The target is the Cupin 2 conserved barrel domain protein from Leptotrichiaceae.

Target sequence: MINEYGELVEVLMDDKIKVERITSNSNVTDFMISDLDEYVYILEGCSKLLVGEKEIFLKKDTGFFIPKNTEHKVTYTSSDCKWLCIFLKE

Starting nanobody, numbered sequentially along the chain: EVQLLESGGGEVQPGGSLRLSCAASGFSVRDYALSWYRQAPGKQREWVSVIFSDGGTLYAESVKGRFTISRDNAKNTLYLQMSSLRAEDTAVYYCARRVRREDRLIVGSWGQGTLVTVKP

Backbone model:
């Protein structure tokens, strides 16, 4: 499925946790606040996040925890950027 | 049609205070999460504060304790009370209406911005 930012989103699991694999190709997002805690992990490529006021650079095999109710956006992705995104639903 | 119109910007000395207003039309401010953002020249737009529909508030660390977000449902207006202003607070300030997309709040509408200049 393609989200509103043009990324391919594959839902791998959606139960007590939600797990998505996301494929970006230089895509960025707008600002968002999630109701859920999220852990993002880079499977391929690299990306940058703005989380609150902090800019976070992620490369392959690195991850970052985004607490719920925290303003964030993706400000950069490489041309073959793949993410594993895990949301805590409870 | 949803519209957001910011006002109250201007020039102020360090340590001064200013209140920004965001007049809303086309929706009730009571029913939505609303945010302030700012963008300094040559920099990315950054989040400042949010007020949720239930009245809860959150602030960026750089403004916590100095800025207060609020709204007046009768006037359908969002406010940002700024105090202890610093040179680094110089920016165009934007209000935004947040809309729910699944488990996320995203920006649905932006205002046009109001310039705040804190003299060095």
């Amino acid at each position: 499925m393609i989200n509103e930012y043009g990324e391919l989103v594959e839902v791998l699991m959606d139960d007590k946790i939600k797990v998505e694999r996301i494929t970006s190709n230089s895509n960025v997002t707008d600002f968002m606040i999630s109701d859920l805690d999220e852990y993002v992990y880079i499977l391929e490529g690299c990306s940058k996040l703005l989380v609150g006021e902090k800019e976070i650079f992620l490369k392959k095999d690195t991850g970052f925890f985004i607490p719920k109710n925290t303003e964030h956006k993706v400000t950069y992705t490489s041309s073959d950027c793949k993410w594993l995104c895990i949301f805590l639903k409870e | 049609e949803v519209q957001l119109l910011e006002s109250g910007g201007g020039e102020v000395q360090p340590g001064g205070s200013l209140r920004l207003s965001c007049a809303a039309s086309g929706f009730s401010v009571r029913d939505y999460a609303l945010s302030w953002y700012r963008q300094a020249p040559g920099k990315q737009r950054e989040w400042v504060s949010v007020i949720f529909s239930d009245g809860g508030t959150l602030y960026a660390e750089s403004v916590k304790g100095r800025f207060t977000i609020s709204r007046d449902n009768a006037k359908n207006t969002l406010y940002l009370q700024m105090s202890s202003l610093r040179a680094e607070d110089t920016a165009v300030y934007y209000c935004a209406r947040r809309v729910r997309r699944e488990d996320r709040l995203i920006v649905g509408s932006w205002g046009q911005g109001t310039l705040v200049t804190v003299k060095p």

All structures and binding effects described here are computed, not measured.

The first variant changes Arg98 to Asn and Arg104 to Met in the binder's CDR3, and ranks far below the starting design, our initial reference. Arg98 forms a salt bridge with target Glu71 and rests on Ile33, while Arg104 lies against target Met32 and Ser34. The variant cannot be placed reliably on the target, perhaps because neutral Asn cannot keep that bridge.

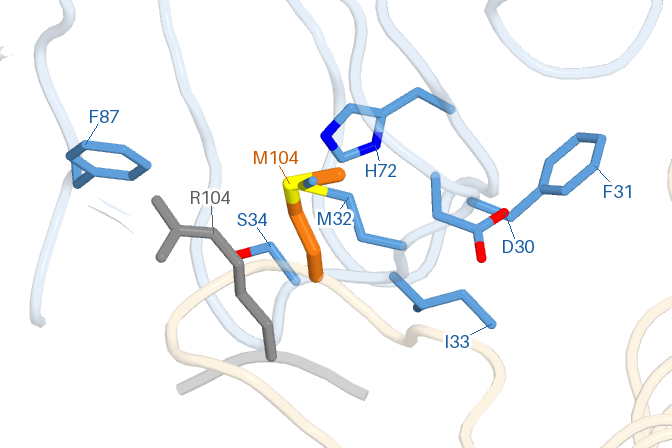
Arg104 to Met on the reference pose near target Met32 and Ser34, with the old side chain gray, the new one orange and target residues blue. Here and below, any dashes link polar atoms that lie close in one sampled model; a bond that most other predictions lack is treated as absent in the text.

Changing Arg98 to His and Ile106 to Leu, both in CDR3, gives a much poorer predicted binder, with no dependable pose. Ile106 only grazes the target around Glu4 and Met32, so suspicion falls on the short, mostly uncharged His as a partner for target Glu71.

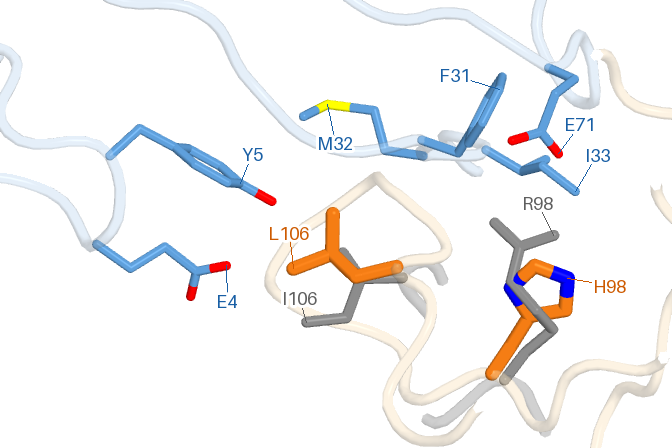
Arg98 to His and Ile106 to Leu on the reference pose, near target Glu71, Ile33 and Glu4.

Arg104 to Phe with Val107 to Tyr is a large predicted loss. These CDR3 positions lie by target Met32 and Ser34 and, more loosely, Asp30 and Phe31. Aromatic rings may be too bulky here, but the modelled complex is too uncertain to show it.

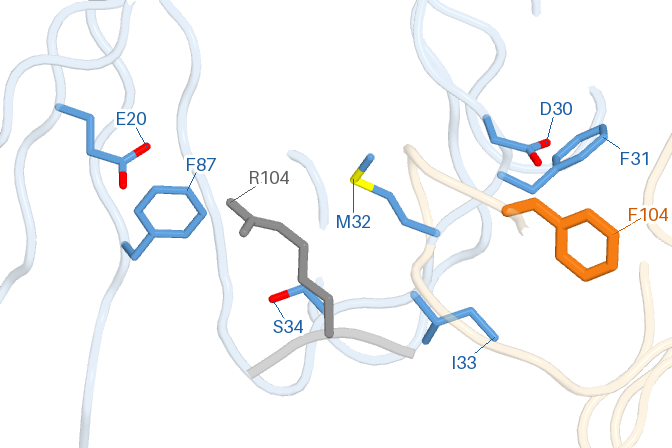
Arg104 to Phe on the reference pose, near target Met32, Ser34 and Phe87.

Arg98 to Lys with Asp103 to Trp makes a better predicted binder. Lys98 gives up packing on target Ile33 but keeps the bridge to Glu71. Trp103, also in CDR3, retains the backbone hydrogen bond to target Asp35 and extends its packing from Leu36 to Lys18 and Phe87.

Nearby, binder Glu102 gains a salt bridge to target Lys18, and binder Leu105 and Val107 settle against target Ile33 and Asp30, although binder Val50 leaves Ile33. The broader packing plausibly explains the gain, and both substitutions enter the reference.

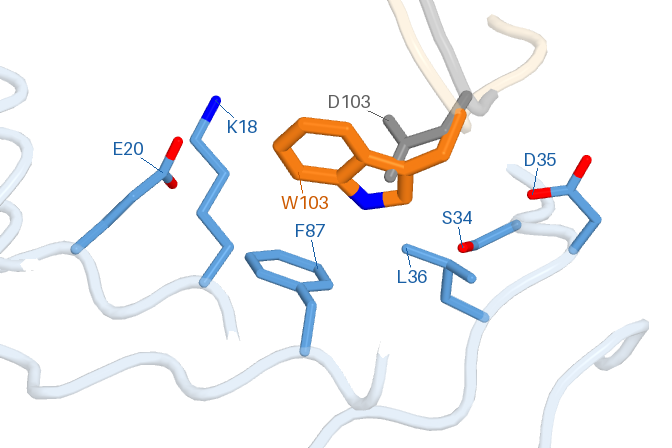
Asp103 to Trp beside target Lys18, Leu36 and Phe87.

In CDR1, Ser35 to Asn is expected to hurt greatly and leaves no reliable pose. Ser35 only brushes target Glu71, so its contacts explain little; there may be no room for a larger side chain.

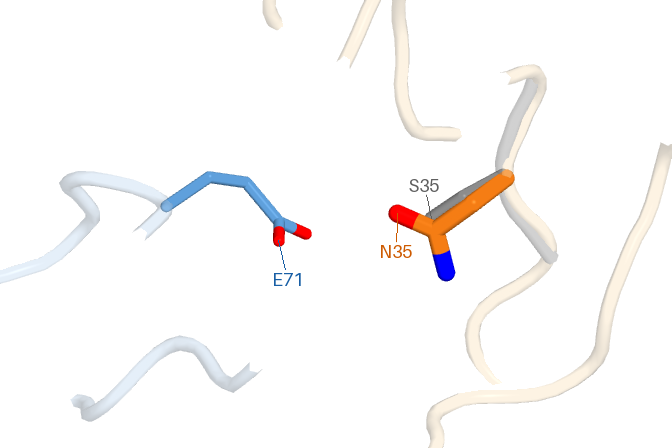
Ser35 to Asn on the reference pose, near target Glu71.

Arg104 to Lys alone ranks far lower, with no convincing placement. In the current reference, Arg104 lies against target Met32 and Phe87 and forms a salt bridge with Glu38. Positive charge is apparently insufficient, and Lys may miss the packing offered by the flat guanidinium group of Arg.

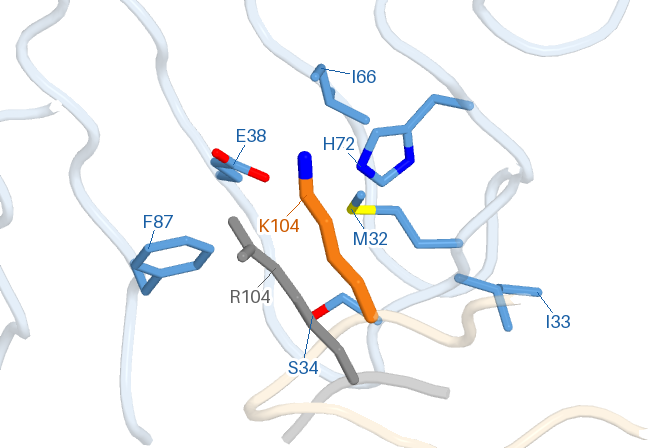
Arg104 to Lys on the reference pose, near target Met32, Glu38 and Phe87.

Ser53 to Thr in CDR2, together with Arg104 to Met, is a predicted gain. Neither residue at binder position 53 makes steady target contact. Met104 forgoes the bridge to target Glu38 and lies against Met32 and Ser34, where a flexible, uncharged chain may fit more easily. Neither substitution is tested alone, and both are carried forward.

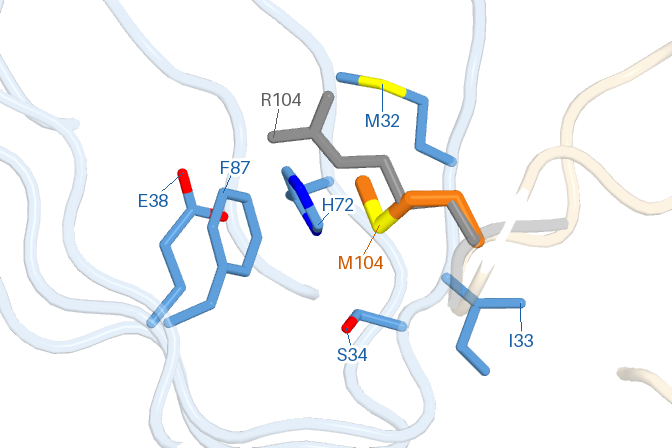
Arg104 to Met beside target Met32, Ser34 and Glu38.

With Trp103 to Lys and Met104 to Asn, the design ranks far lower and its pose becomes uncertain. Lys would replace the ring lying on target Leu36 and Phe87 with a positive charge near target Lys18. Asn would offer target Met32 less nonpolar surface.

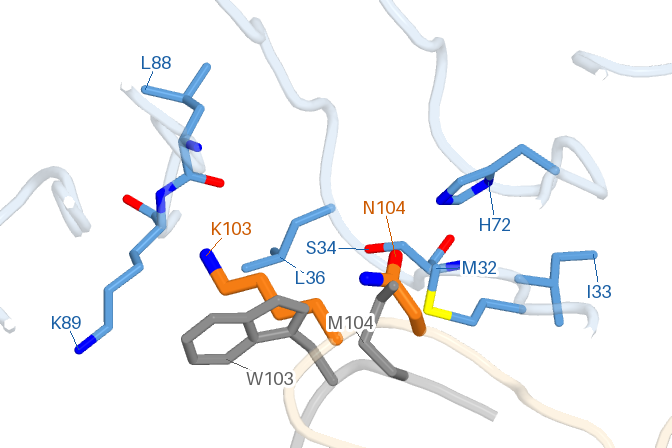
Trp103 to Lys and Met104 to Asn on the reference pose, near target Met32, Ser34 and Leu36.

The CDR3 pair Arg100 to Ser and Leu105 to Val brings a large predicted loss, without a trustworthy pose. Ser cannot reproduce the salt bridge from Arg100 to target Asp35. Leu105 holds target Ile33 through packing and a backbone hydrogen bond, an arrangement that the shorter, beta-branched Val might disturb.

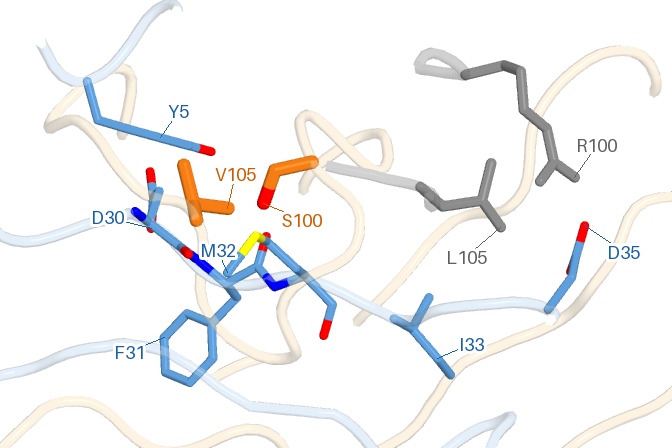
Arg100 to Ser and Leu105 to Val on the reference pose, near target Ile33 and Asp35.

Ile106 to Tyr with Val107 to Asn yields a poorer predicted binder. Packing at position 106 moves from target Glu4 to Tyr5 and Met32. Asn107 loses Val's packing on target Asp30 and its backbone hydrogen bond to Phe31, and binder framework Trp110 also loses its packing on both. The new Tyr contacts seem not to compensate.

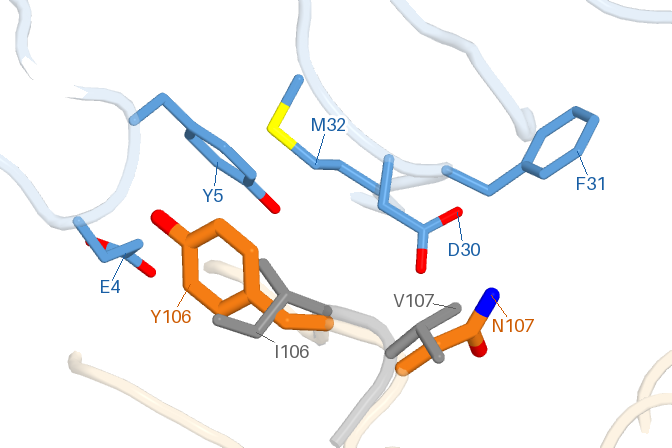
Ile106 to Tyr and Val107 to Asn beside target Tyr5, Asp30, Phe31 and Met32.

Lys98 to Met and Trp103 to Arg together are expected to hurt badly. No reliable complex emerges, and either could be responsible: Met removes the charge paired with target Glu71, while Arg may be repelled by target Lys18.

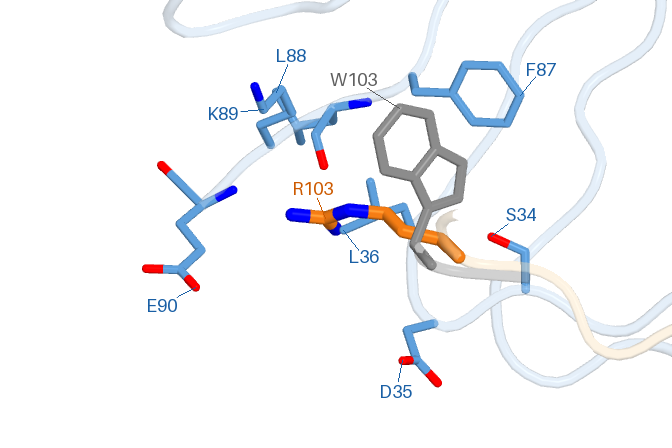
Trp103 to Arg on the reference pose, near target Asp35, Leu36 and Phe87.

A variant with Trp103 to Tyr and Met104 to Lys ranks far lower and has no settled pose. Tyr might preserve some aromatic packing on target Leu36 and Phe87. Lys104, replacing the Met that lies on target Met32 and Ser34, is the likelier cause, given its earlier result alone.

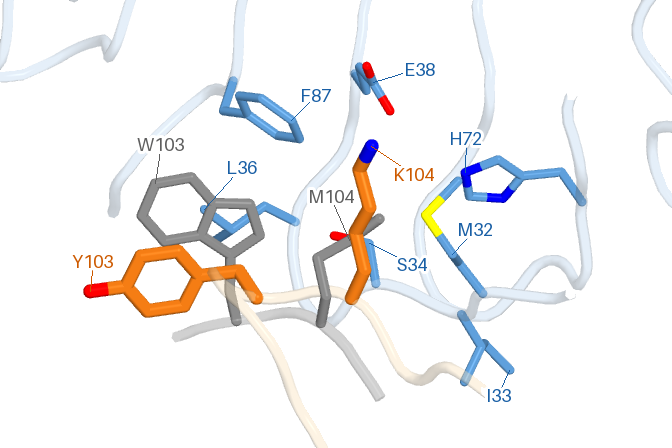
Trp103 to Tyr and Met104 to Lys on the reference pose, near target Met32, Leu36 and Phe87.

Phe52 to Leu in CDR2, combined with Val107 to Leu, makes a much poorer predicted binder. In the reference, Phe52 rests on target Ile33 and Val107 meets target Asp30 and Phe31. Both positions stay hydrophobic, yet the pose becomes unreliable, suggesting that shape matters at one or both.

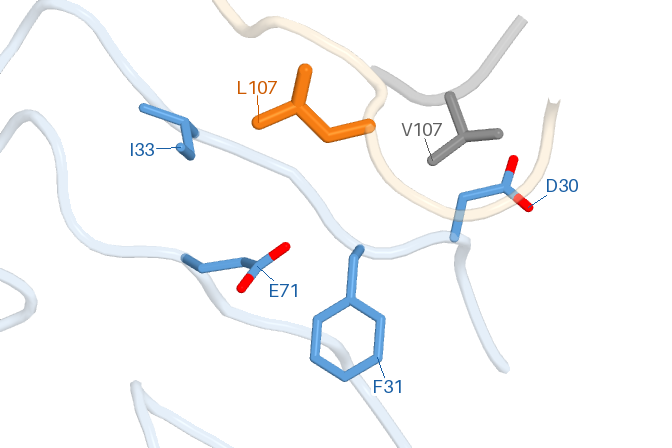
Val107 to Leu with target Asp30 and Phe31.

Leu58 to Asn in CDR2, with Met104 to Arg, is a large predicted loss. Asn58 scarcely reaches target Asn69, against which Leu packs. Arg104 still meets target Met32 and Ser34, but the binder loses the Glu102 bridge to target Lys18 and the packing of its Leu105 and Val107. Although binder Lys98 gains contact with target Ile33, CDR3 appears less well seated.

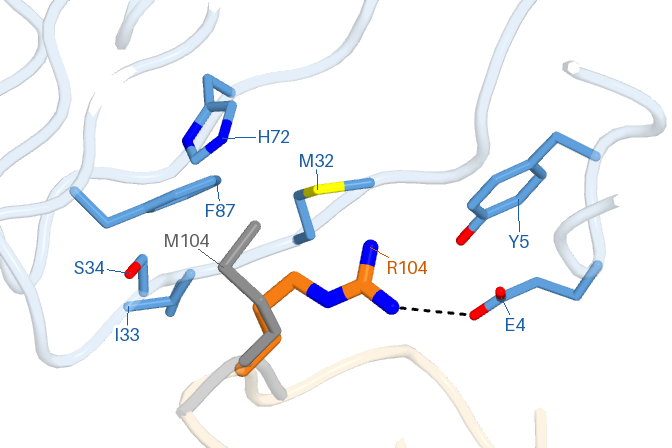
Met104 to Arg beside target Met32 and Ser34.

Trp103 to Gln alone ranks higher and becomes the reference. Gln keeps the packing on target Lys18, Leu36 and Phe87 and adds hydrogen bonds to Lys18 and Glu20, with a backbone hydrogen bond now involving target Ser34 instead of Asp35. Binder Met104 exchanges target Met32 for His72, and binder Arg100 loses its bridge to Asp35. The amide probably suits these charged strand residues because it both donates and accepts hydrogen bonds.

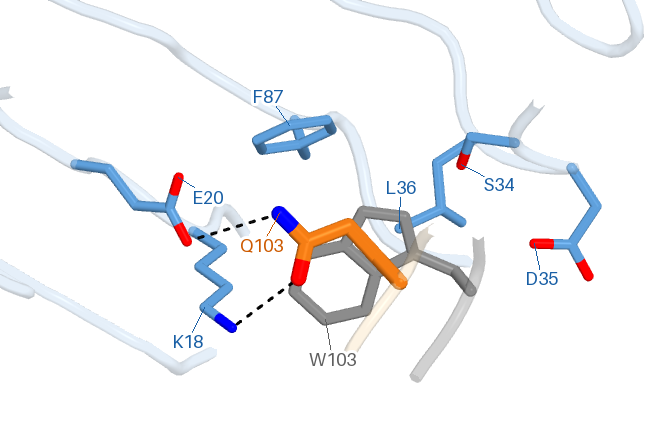
Trp103 to Gln beside target Lys18, Glu20, Leu36 and Phe87.

Lys98 to Leu with Gln103 to Asn is expected to hurt severely, leaving the binding geometry unresolved. Leu cannot form a salt bridge with target Glu71, and Asn, a methylene shorter than Gln, may fall short of target Lys18 and Glu20.

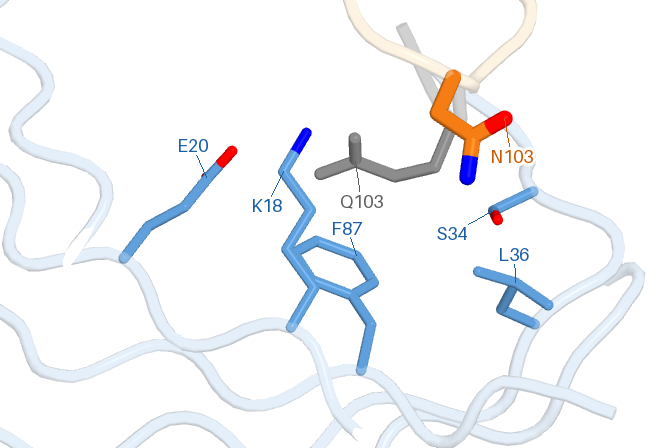
Gln103 to Asn on the reference pose, near target Lys18 and Glu20.

The single substitution Met104 to Leu ranks far lower. Met lies against target Ser34, His72 and Phe87, whereas Leu finds no lasting contact. The pose shifts, and binder Gln103 loses its hydrogen bonds to target Lys18 and Glu20, along with its packing on Lys18. Branched Leu may not fit where slender Met does.

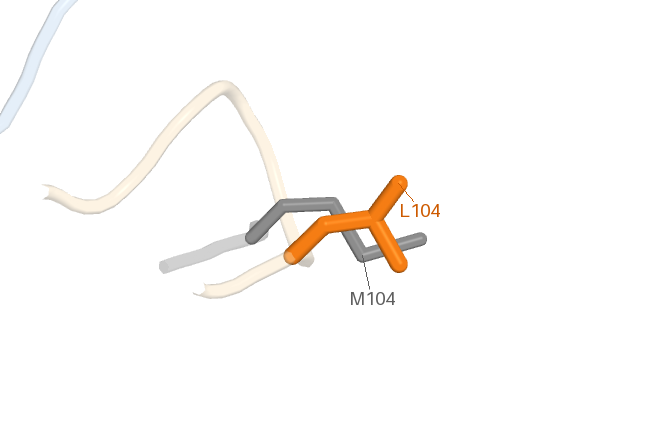
Met104 to Leu, with the earlier binder overlaid on the new pose.

Arg101 to Asp with Leu105 to Gln, both in CDR3, gives a much poorer predicted binder with no credible pose. Asp would turn the salt bridge with target Glu4 into a meeting of like charges, and Gln would put a polar group against target Ile33.

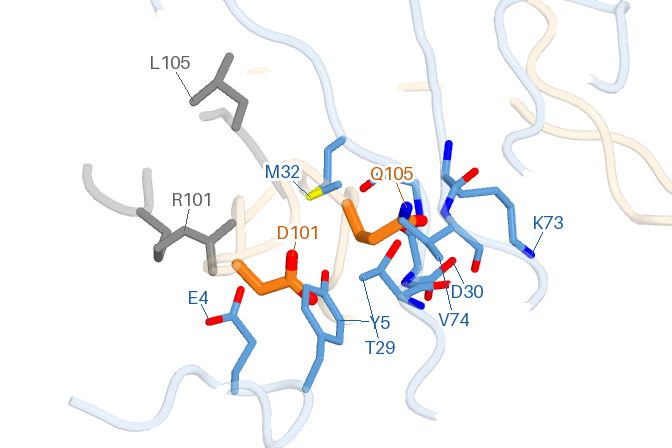
Arg101 to Asp and Leu105 to Gln on the reference pose, near target Glu4, Phe31 and Met32.

The best design overall carries Ser53 to Thr, Arg98 to Lys, Asp103 to Gln and Arg104 to Met. It ranks far above the start, and its interface is predicted with confidence.

Final sequence: EVQLLESGGGEVQPGGSLRLSCAASGFSVRDYALSWYRQAPGKQREWVSVIFTDGGTLYAESVKGRFTISRDNAKNTLYLQMSSLRAEDTAVYYCARKVRREQMLIVGSWGQGTLVTVKP

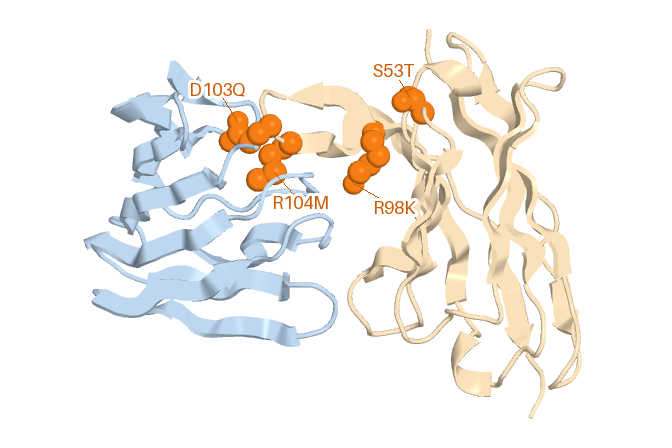
The final complex, with the target pale blue, the binder pale orange and side chains that differ from the start as orange spheres.

Against this target, the predictions favor an interface led by CDR3, with the clearest evidence at binder positions 103 and 104. Gln103 combines packing with hydrogen bonds to target Lys18 and Glu20, while flexible Met104 fits against target Ser34, His72 and Phe87. Paired substitutions suggest, less directly, keeping positive charges at binder positions 98 and 101, opposite target Glu71 and Glu4, and nonpolar Leu105 and Val107 along the target loop from Asp30 to Ile33.

Around CDR3, binder Leu58 rests on target Asn69, and framework Tyr37, Arg45, Trp47 and Trp110, never varied here, cover target Phe31 and Glu71. The predictions argue against Lys or Leu at binder position 104, Asn at 35 and, more tentatively, an uncharged residue at 98. Even substitutions that preserve charge or hydrophobicity can bring a large predicted loss when they change the side chain's shape.